# Reading an antibody interface on a pilus biosynthesis protein

The surface this binder covers is a mixed one. One helix of the target offers greasy side chains edged with acidic ones, a neighbouring strand alternates greasy and positively charged residues, and a second acidic patch lies just beyond the strand. The target is a toxin co-regulated pilus biosynthesis Q family protein from Betaproteobacteria, and the sequence shown may be only one domain of it. The structures and binding outcomes here are computed, not measured.

Target sequence: MLQLVPGKGRISAALRDYAKANGWELAWEMERDFPIDYPATFSGTFLEVMEQVAKSLQNTDTPIRIKVYEANKVIRVIHATR

Starting antibody Fv, VH then VL: VH: EVQLVQSGAEVKKPGESLKISCKGSGYDFTGYWIGWVRQMPGEGLEWLGIIHPSDSDTKYSPSFQGQVTISVDKSINTAYLHWSSLKASDTAMYFCARDSSLSGLEYEDNQYFGPWGQGTLVTVSS VL: EIQMTQSPSTLSASVGDRVTITCRASQSISNFLAWYQQKPGKAPKLLIYKASTLQSGVPSRFSASGSGTEFTLTISGLQPDDFATYYCQQYNSSLLAFGQGTKVEIK

Numbering runs sequentially along each chain as shown. On the target, the helix contributes L47, E48, M50 and E51, the strand contributes R65, I66, K67, V68 and Y69, and E70 and A71 follow. The heavy-chain CDR-H3 loop covers most of this, CDR-H2 reaches the target's R65, and the light chain touches the E70 end. Each round below alters the running best, which at first is the starting design.

## Heavy-chain S103→N/E106→L/light-chain F32→L

Problem: Heavy-chain S103 and E106 sit in CDR-H3, and light-chain F32 sits in CDR-L1. Is the variant carrying all three substitutions predicted to bind the target more strongly?

Solution: No, it is predicted to bind far more weakly, and the starting design stays the running best. In that design, E106 forms salt bridges with the target's R65 and K67, the backbone of S103 hydrogen-bonds to E51, and F32 packs against E70 and A71. The variant's placement is too uncertain to read new contacts. Leucine cannot replace E106's charge, which may contribute, but the three changes cannot be separated.

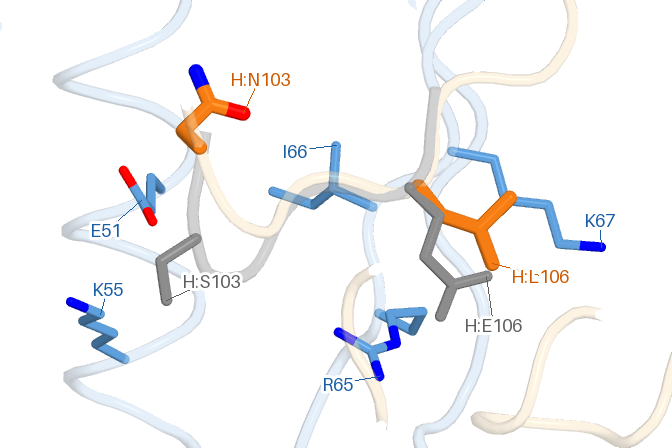
Heavy-chain S103→N and E106→L, with old side chains in gray, new ones in orange and the target's E51, K55, R65, I66 and K67 in blue. Here and below, any dashes link polar atoms that lie close in one sampled model; the text follows the consensus of the predictions, so the two can differ.

## Heavy-chain S103→E

Problem: Now only the CDR-H3 serine changes, to glutamate. Does S103→E render the binder less effective at binding the target?

Solution: Yes, it is predicted to be far less effective, so the running best is unchanged. S103 sits beside the target's E51, bonded to it through the serine's backbone. The model gives no dependable position for E103. A likely reason is charge: glutamate brings a second negative group towards an acidic one.

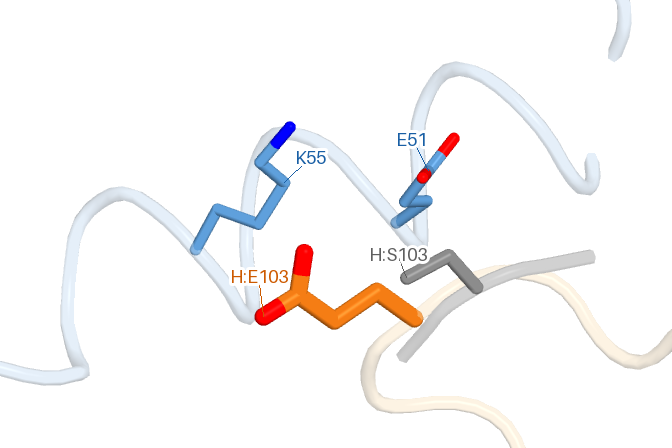
Heavy-chain S103→E beside the target's E51 and K55.

## Heavy-chain S54→G/S103→P/N110→S

Problem: This round combines one CDR-H2 substitution, S54→G, with two in CDR-H3. Do they disrupt the binder's association with the target?

Solution: Yes, association is predicted to be disrupted, plainly though not drastically, and the variant is set aside. Before the change, S54 hydrogen-bonds to the target's R65, the backbone of S103 to E51, and N110 to E70. Glycine has no side chain with which to keep the first of these, one possible factor. The variant's contacts are not resolved, and the round cannot say which substitution matters most.

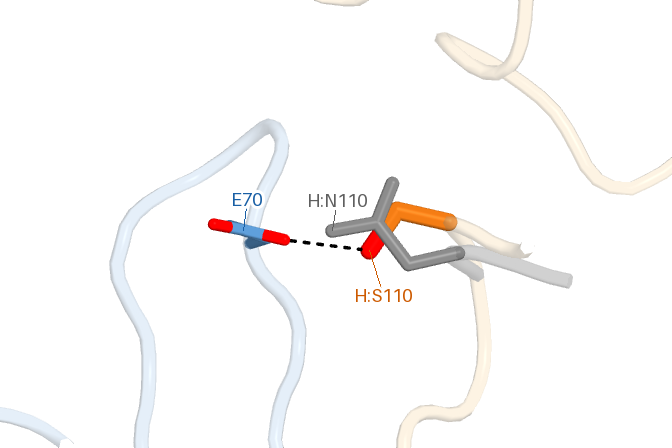
Heavy-chain N110→S next to the target's E70.

## Heavy-chain S103→F/L105→R/N110→L

Problem: Three CDR-H3 positions change together, two to greasy side chains and one, L105, to a positively charged one. Is this variant predicted to bind more strongly?

Solution: No, it is predicted to bind much more weakly, and the running best stands. L105 starts out buried against the target's L47, M50, E51, I66 and V68, while N110 hydrogen-bonds to E70. The new contacts remain unclear. Arginine's charge suits a largely greasy pocket poorly, and leucine cannot make N110's hydrogen bond; either could contribute.

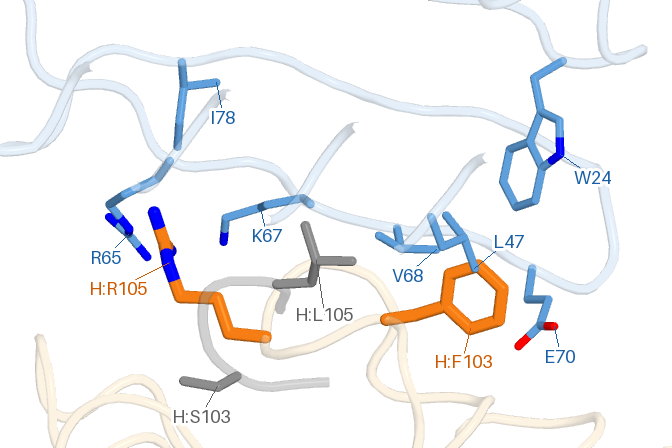
Heavy-chain S103→F and L105→R, laid onto the earlier design's pose, with the target's W24, L47, R65, K67, V68, E70 and I78.

## Heavy-chain S54→P

Problem: The CDR-H2 serine changes alone, this time to proline. Does S54→P render the binder less effective?

Solution: Yes, it is predicted to be less effective, and it is not carried forward. S54 hydrogen-bonds to the target's R65 in the running best. Proline's side chain has no polar group to offer in return, which probably costs something here, although the variant's own pose is not settled enough to check.

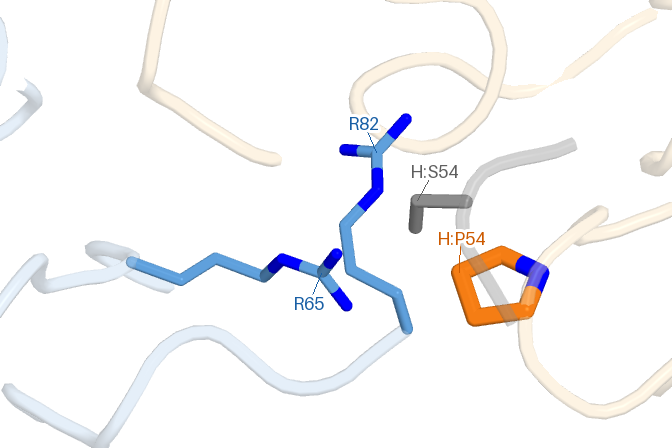
Heavy-chain S54→P near the target's R65 and R82.

## Heavy-chain L102→K

Problem: L102 lies early in CDR-H3, facing a stretch of the target's helix that carries two glutamates. Does L102→K disrupt the association?

Solution: Yes, the model expects association to be disrupted, and leucine stays. L102 packs against the target's L47, E48 and E51, whereas K102 makes only marginal contact with E51. The opposite charges look favorable on paper, but the lost packing is the likelier explanation for the result.

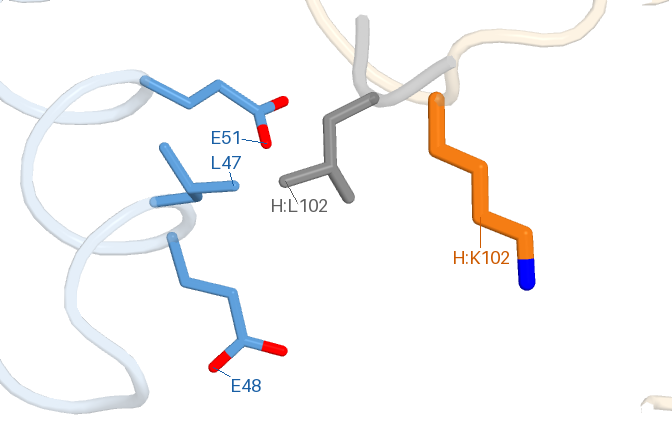
Heavy-chain L102→K facing the target's L47, E48 and E51.

## Heavy-chain L105→F

Problem: L105 sits mid-loop in CDR-H3, among greasy target residues. Phenylalanine is also greasy, but larger. Is the L105→F variant predicted to bind more strongly?

Solution: No, it is predicted to bind far more weakly, so L105 remains. Leucine touches the target's L47, M50, E51, I66 and V68 at once. No reliable pose emerges for F105. Size is the probable issue: the pocket seems filled by leucine, with little room for a ring.

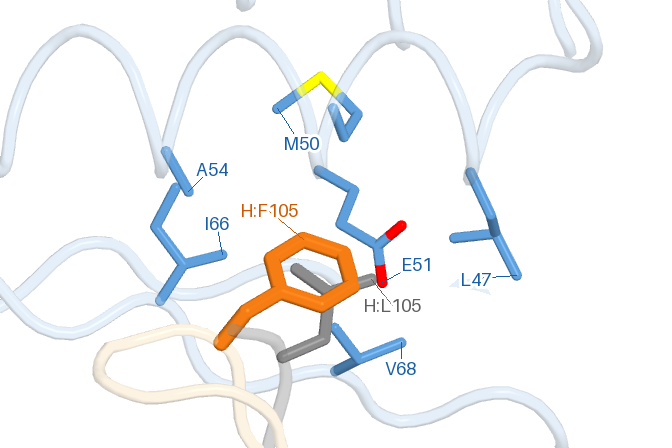
Heavy-chain L105→F among the target's L47, M50, E51, A54, I66 and V68.

## Heavy-chain Y107→L

Problem: Two residues further along CDR-H3, an aromatic side chain gives way to a smaller greasy one. Does Y107→L render the binder less effective?

Solution: Yes, far less effective by prediction, and the running best keeps its tyrosine. Y107 packs against the target's L47 and V68. Leucine is greasy too, but lacks the broad aromatic face, which may be what this spot uses. The contacts of L107 cannot be read with confidence.

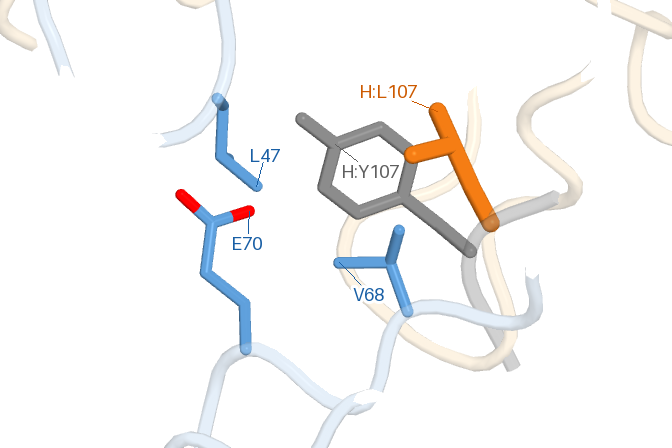
Heavy-chain Y107→L against the target's L47, V68 and E70.

## Heavy-chain E106→K

Problem: E106, in CDR-H3, faces the positively charged side of the target's strand. This substitution reverses its charge. Does it disrupt the association?

Solution: No, association is predicted to be promoted, and K106 enters the running best. The contacts do not explain why. The salt bridges from E106 to the target's R65 and K67 disappear, K106 sits close to those like charges, and heavy-chain D55 loses its own salt bridge with K67. What survives is the backbone-to-backbone hydrogen bonding with I66 and V68, along with some packing on R65.

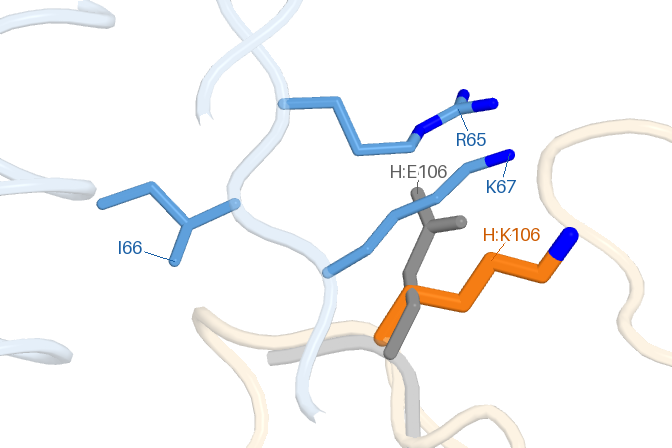
Heavy-chain E106→K beside the target's R65, I66 and K67.

## Heavy-chain L105→Y

Problem: With K106 in place, L105 changes to tyrosine, an aromatic residue with a polar tip. Is this variant predicted to bind more strongly?

Solution: No, it is predicted to bind much more weakly, and L105 is retained. Leucine's packing on the target's L47, M50, E51, I66 and V68 is well defined, while Y105 has no trustworthy placement. As with phenylalanine, a bulky ring is probably too large for the space.

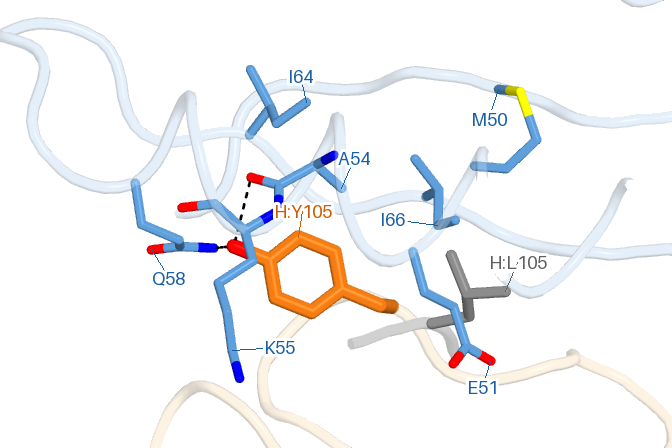
Heavy-chain L105→Y with the target's M50, E51, A54, K55, Q58, I64 and I66.

## Heavy-chain S54→D

Problem: In the running best, CDR-H2 residue S54 lies near the target's R65. Aspartate adds a negative charge there. Does S54→D render the binder less effective?

Solution: Yes, it is predicted to be less effective, and S54 stays for now. Yet the contacts point the other way: S54 only grazes R65, while D54 packs against it and forms a salt bridge. Nothing in the contacts accounts for the poorer result, a reminder that one added interaction need not improve the whole.

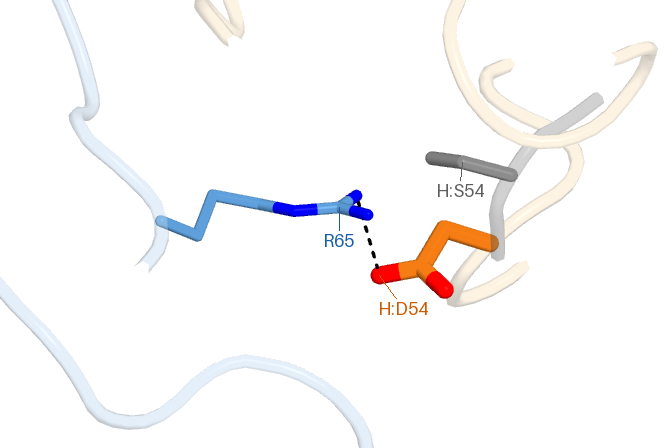
Heavy-chain S54→D at the target's R65.

## Heavy-chain H52→F/S54→D/N110→S

Problem: The same aspartate returns, now with a second CDR-H2 substitution, H52→F, and a CDR-H3 one, N110→S. Do the three together disrupt the association?

Solution: No, association is predicted to be promoted, and all three join the running best. D54 again forms a salt bridge with the target's R65. F52 gains a marginal contact with R65 where H52 had no steady one, and S110 keeps the hydrogen bond to E70 that N110 made. Since S54→D alone fared worse, its companions seem to matter, but which one does is unknown.

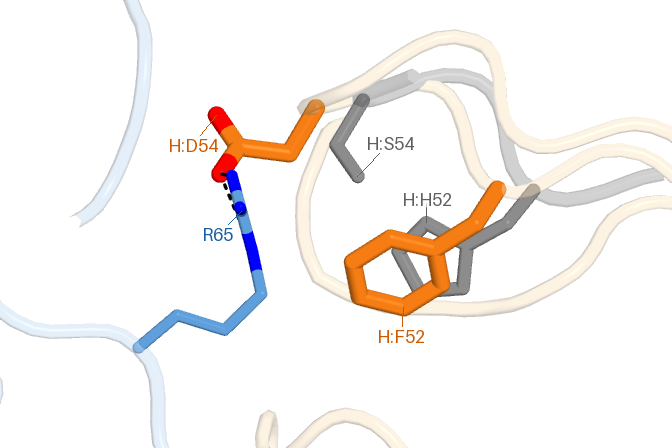
Heavy-chain H52→F and S54→D around the target's R65.

## Heavy-chain D55→Y

Problem: D55 neighbors the new D54 in CDR-H2. Is a variant with tyrosine at 55 predicted to bind more strongly?

Solution: No, it is predicted to bind far more weakly, so D55 is kept. D55 packs on the target's R65 and forms a salt bridge with it. Tyrosine is neutral and cannot supply that charge, the likely reason for the drop. Its actual contacts are unresolved.

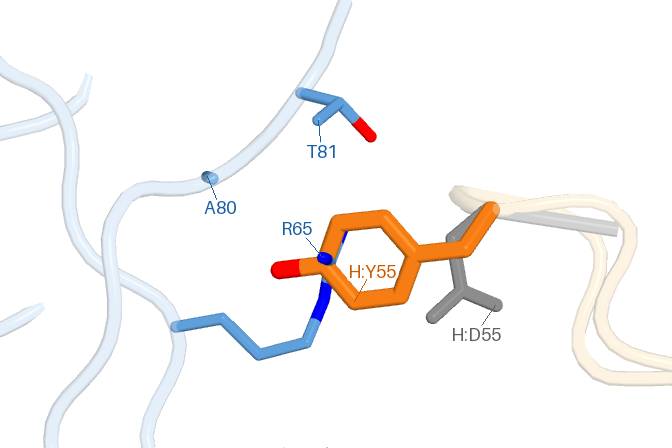
Heavy-chain D55→Y, laid onto the earlier design's pose, with the target's R65, A80 and T81.

## Heavy-chain S103→T

Problem: S103, in CDR-H3, gains a single methyl group by becoming threonine. Does S103→T render the binder less effective?

Solution: No, it is predicted to be more effective, and T103 enters the running best. S103 packs only on the target's E51, while T103 reaches L47, E48 and E51. The small gain in greasy surface, without any added charge, plausibly accounts for the improvement.

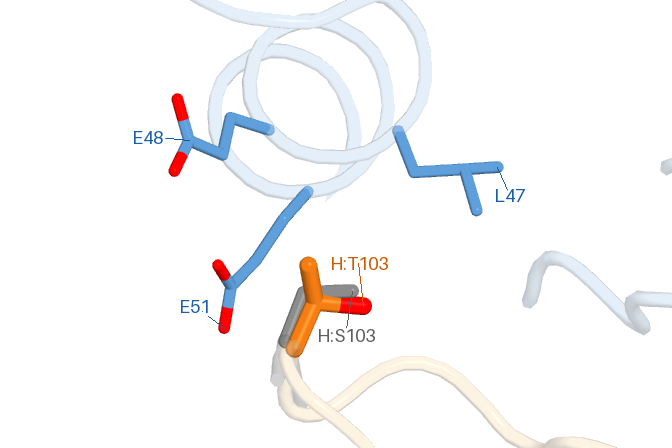
Heavy-chain S103→T by the target's L47, E48 and E51.

## Heavy-chain D99→T/T103→E/light-chain N92→Y

Problem: Two CDR-H3 substitutions come with one in CDR-L3, N92→Y. Do they disrupt the association?

Solution: Yes, association is predicted to be disrupted, and the running best keeps D99, T103 and light-chain N92. E103 forms a salt bridge with the target's K55 but crowds its like-charged E51, and the backbone hydrogen bond from heavy-chain G104 to E51 is lost. Light-chain Y92 gains packing on A71; position 99 has no steady contact either way. Repulsion at E51 may outweigh the gains, though the changes are not tested separately here.

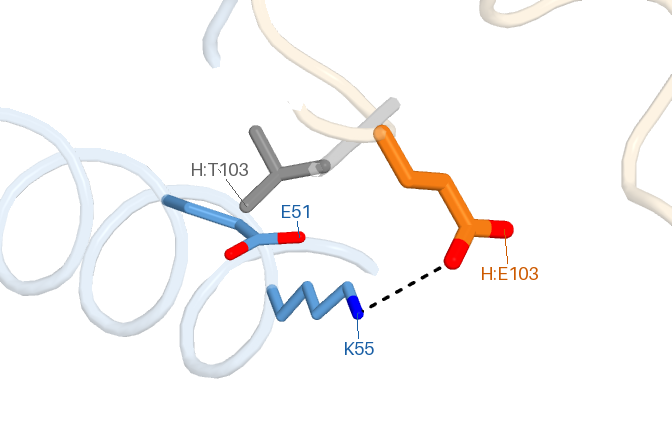
Heavy-chain T103→E, with the old binder laid onto the new pose, near the target's E51 and K55.

## Heavy-chain L105→R

Problem: Arginine at 105 appeared earlier only in company. Is it predicted to bind more strongly when it is the sole change?

Solution: No, it is predicted to bind far more weakly, and L105 stays. The contacts that leucine makes with the target's L47, M50, E51, I66 and V68 are mostly greasy. Arginine is both longer and charged, a poor match for such a pocket. Its pose is not defined well enough to say more.

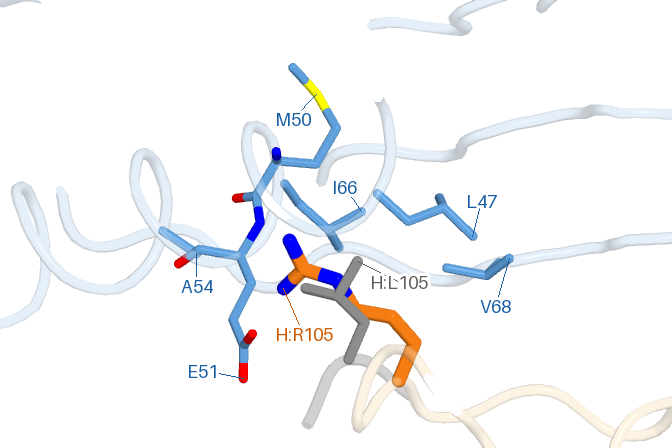
Heavy-chain L105→R, laid onto the earlier design's pose, with the target's L47, M50, E51, A54, I66 and V68.

## Heavy-chain D55→S

Problem: Serine is small and polar but uncharged. Does D55→S in CDR-H2 render the binder less effective?

Solution: Yes, far less effective by prediction, and D55 remains. The aspartate's salt bridge with the target's R65 needs a negative charge that serine lacks. Tyrosine, equally neutral, gave a similar outcome, so charge is a reasonable common explanation. No firm contacts can be assigned to S55.

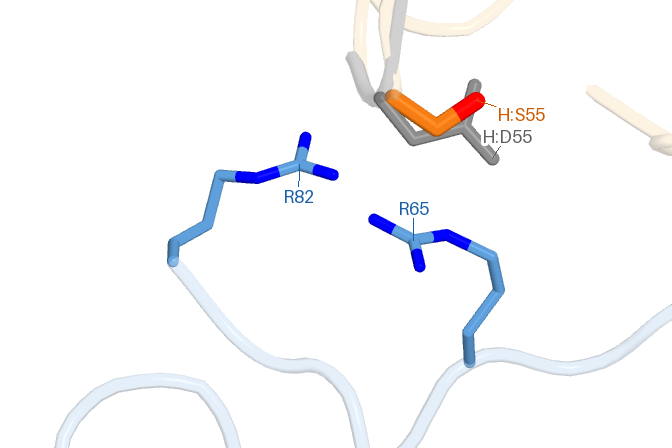
Heavy-chain D55→S, laid onto the earlier design's pose, near the target's R65 and R82.

## Heavy-chain L105→F on the current running best

Problem: Phenylalanine returns to position 105, now with F52, D54, T103, K106 and S110 around it. Does it disrupt the association this time?

Solution: Yes, association is predicted to be severely disrupted, and L105 is kept. Here the pose can be read: F105 touches the same five target residues as leucine, L47, M50, E51, I66 and V68. However, T103 loses its packing on L47 and E48. The larger ring may push its neighbor out of place.

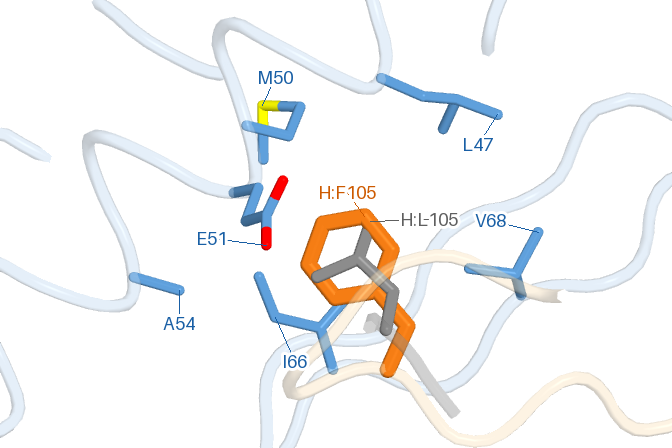
Heavy-chain L105→F among the target's L47, M50, E51, A54, I66 and V68.

## The overall best

The overall best is the starting design with heavy-chain H52→F/S54→D/S103→T/E106→K/N110→S. It is predicted to bind far better than the start.

Final antibody Fv, VH then VL: VH: EVQLVQSGAEVKKPGESLKISCKGSGYDFTGYWIGWVRQMPGEGLEWLGIIFPDDSDTKYSPSFQGQVTISVDKSINTAYLHWSSLKASDTAMYFCARDSSLTGLKYEDSQYFGPWGQGTLVTVSS VL: EIQMTQSPSTLSASVGDRVTITCRASQSISNFLAWYQQKPGKAPKLLIYKASTLQSGVPSRFSASGSGTEFTLTISGLQPDDFATYYCQQYNSSLLAFGQGTKVEIK

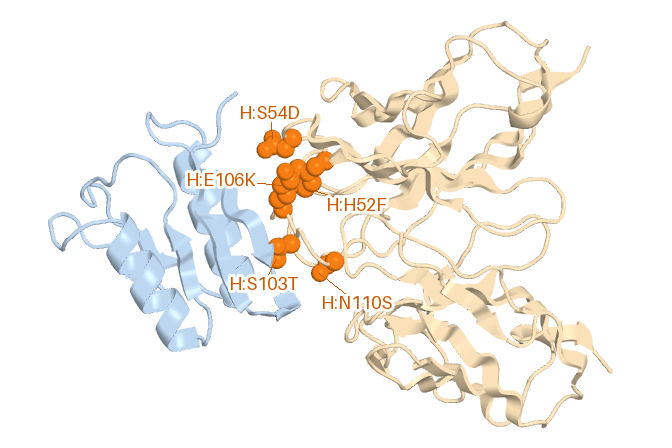
The whole final complex, with the target in pale blue, the binder in pale orange and the side chains that differ from the start as orange spheres.

## What this target wants from a binder

The predictions favor a greasy center with matched charges around it. Heavy-chain L105 is the clearest case: it fills the pocket formed by the target's L47, M50, E51, I66 and V68, and phenylalanine, tyrosine and arginine are all predicted to be far worse there. Beside it, Y107 favors an aromatic side chain over leucine, the only alternative tried, and L102 favors a greasy one over lysine.

Position 103 favors something small and uncharged, with threonine ahead of serine. Glutamate is best avoided so close to the target's E51; asparagine, proline and phenylalanine appear only in weaker combinations, so their own effects are uncertain.

Facing the target's R65, heavy-chain D55 needs its negative charge. Aspartate at 54 is favored only alongside F52 and S110, not alone. At 106, lysine is favored over glutamate for reasons the contacts leave open, so simple charge matching is not a complete guide.

Near the target's E70, a small polar residue at heavy-chain 110 keeps a hydrogen bond, though its separate effect is unknown. Light-chain K50 forms a salt bridge with E70, and heavy-chain E108 and D109 contact the strand's end. None of those three is varied here, so keeping them is the cautious choice.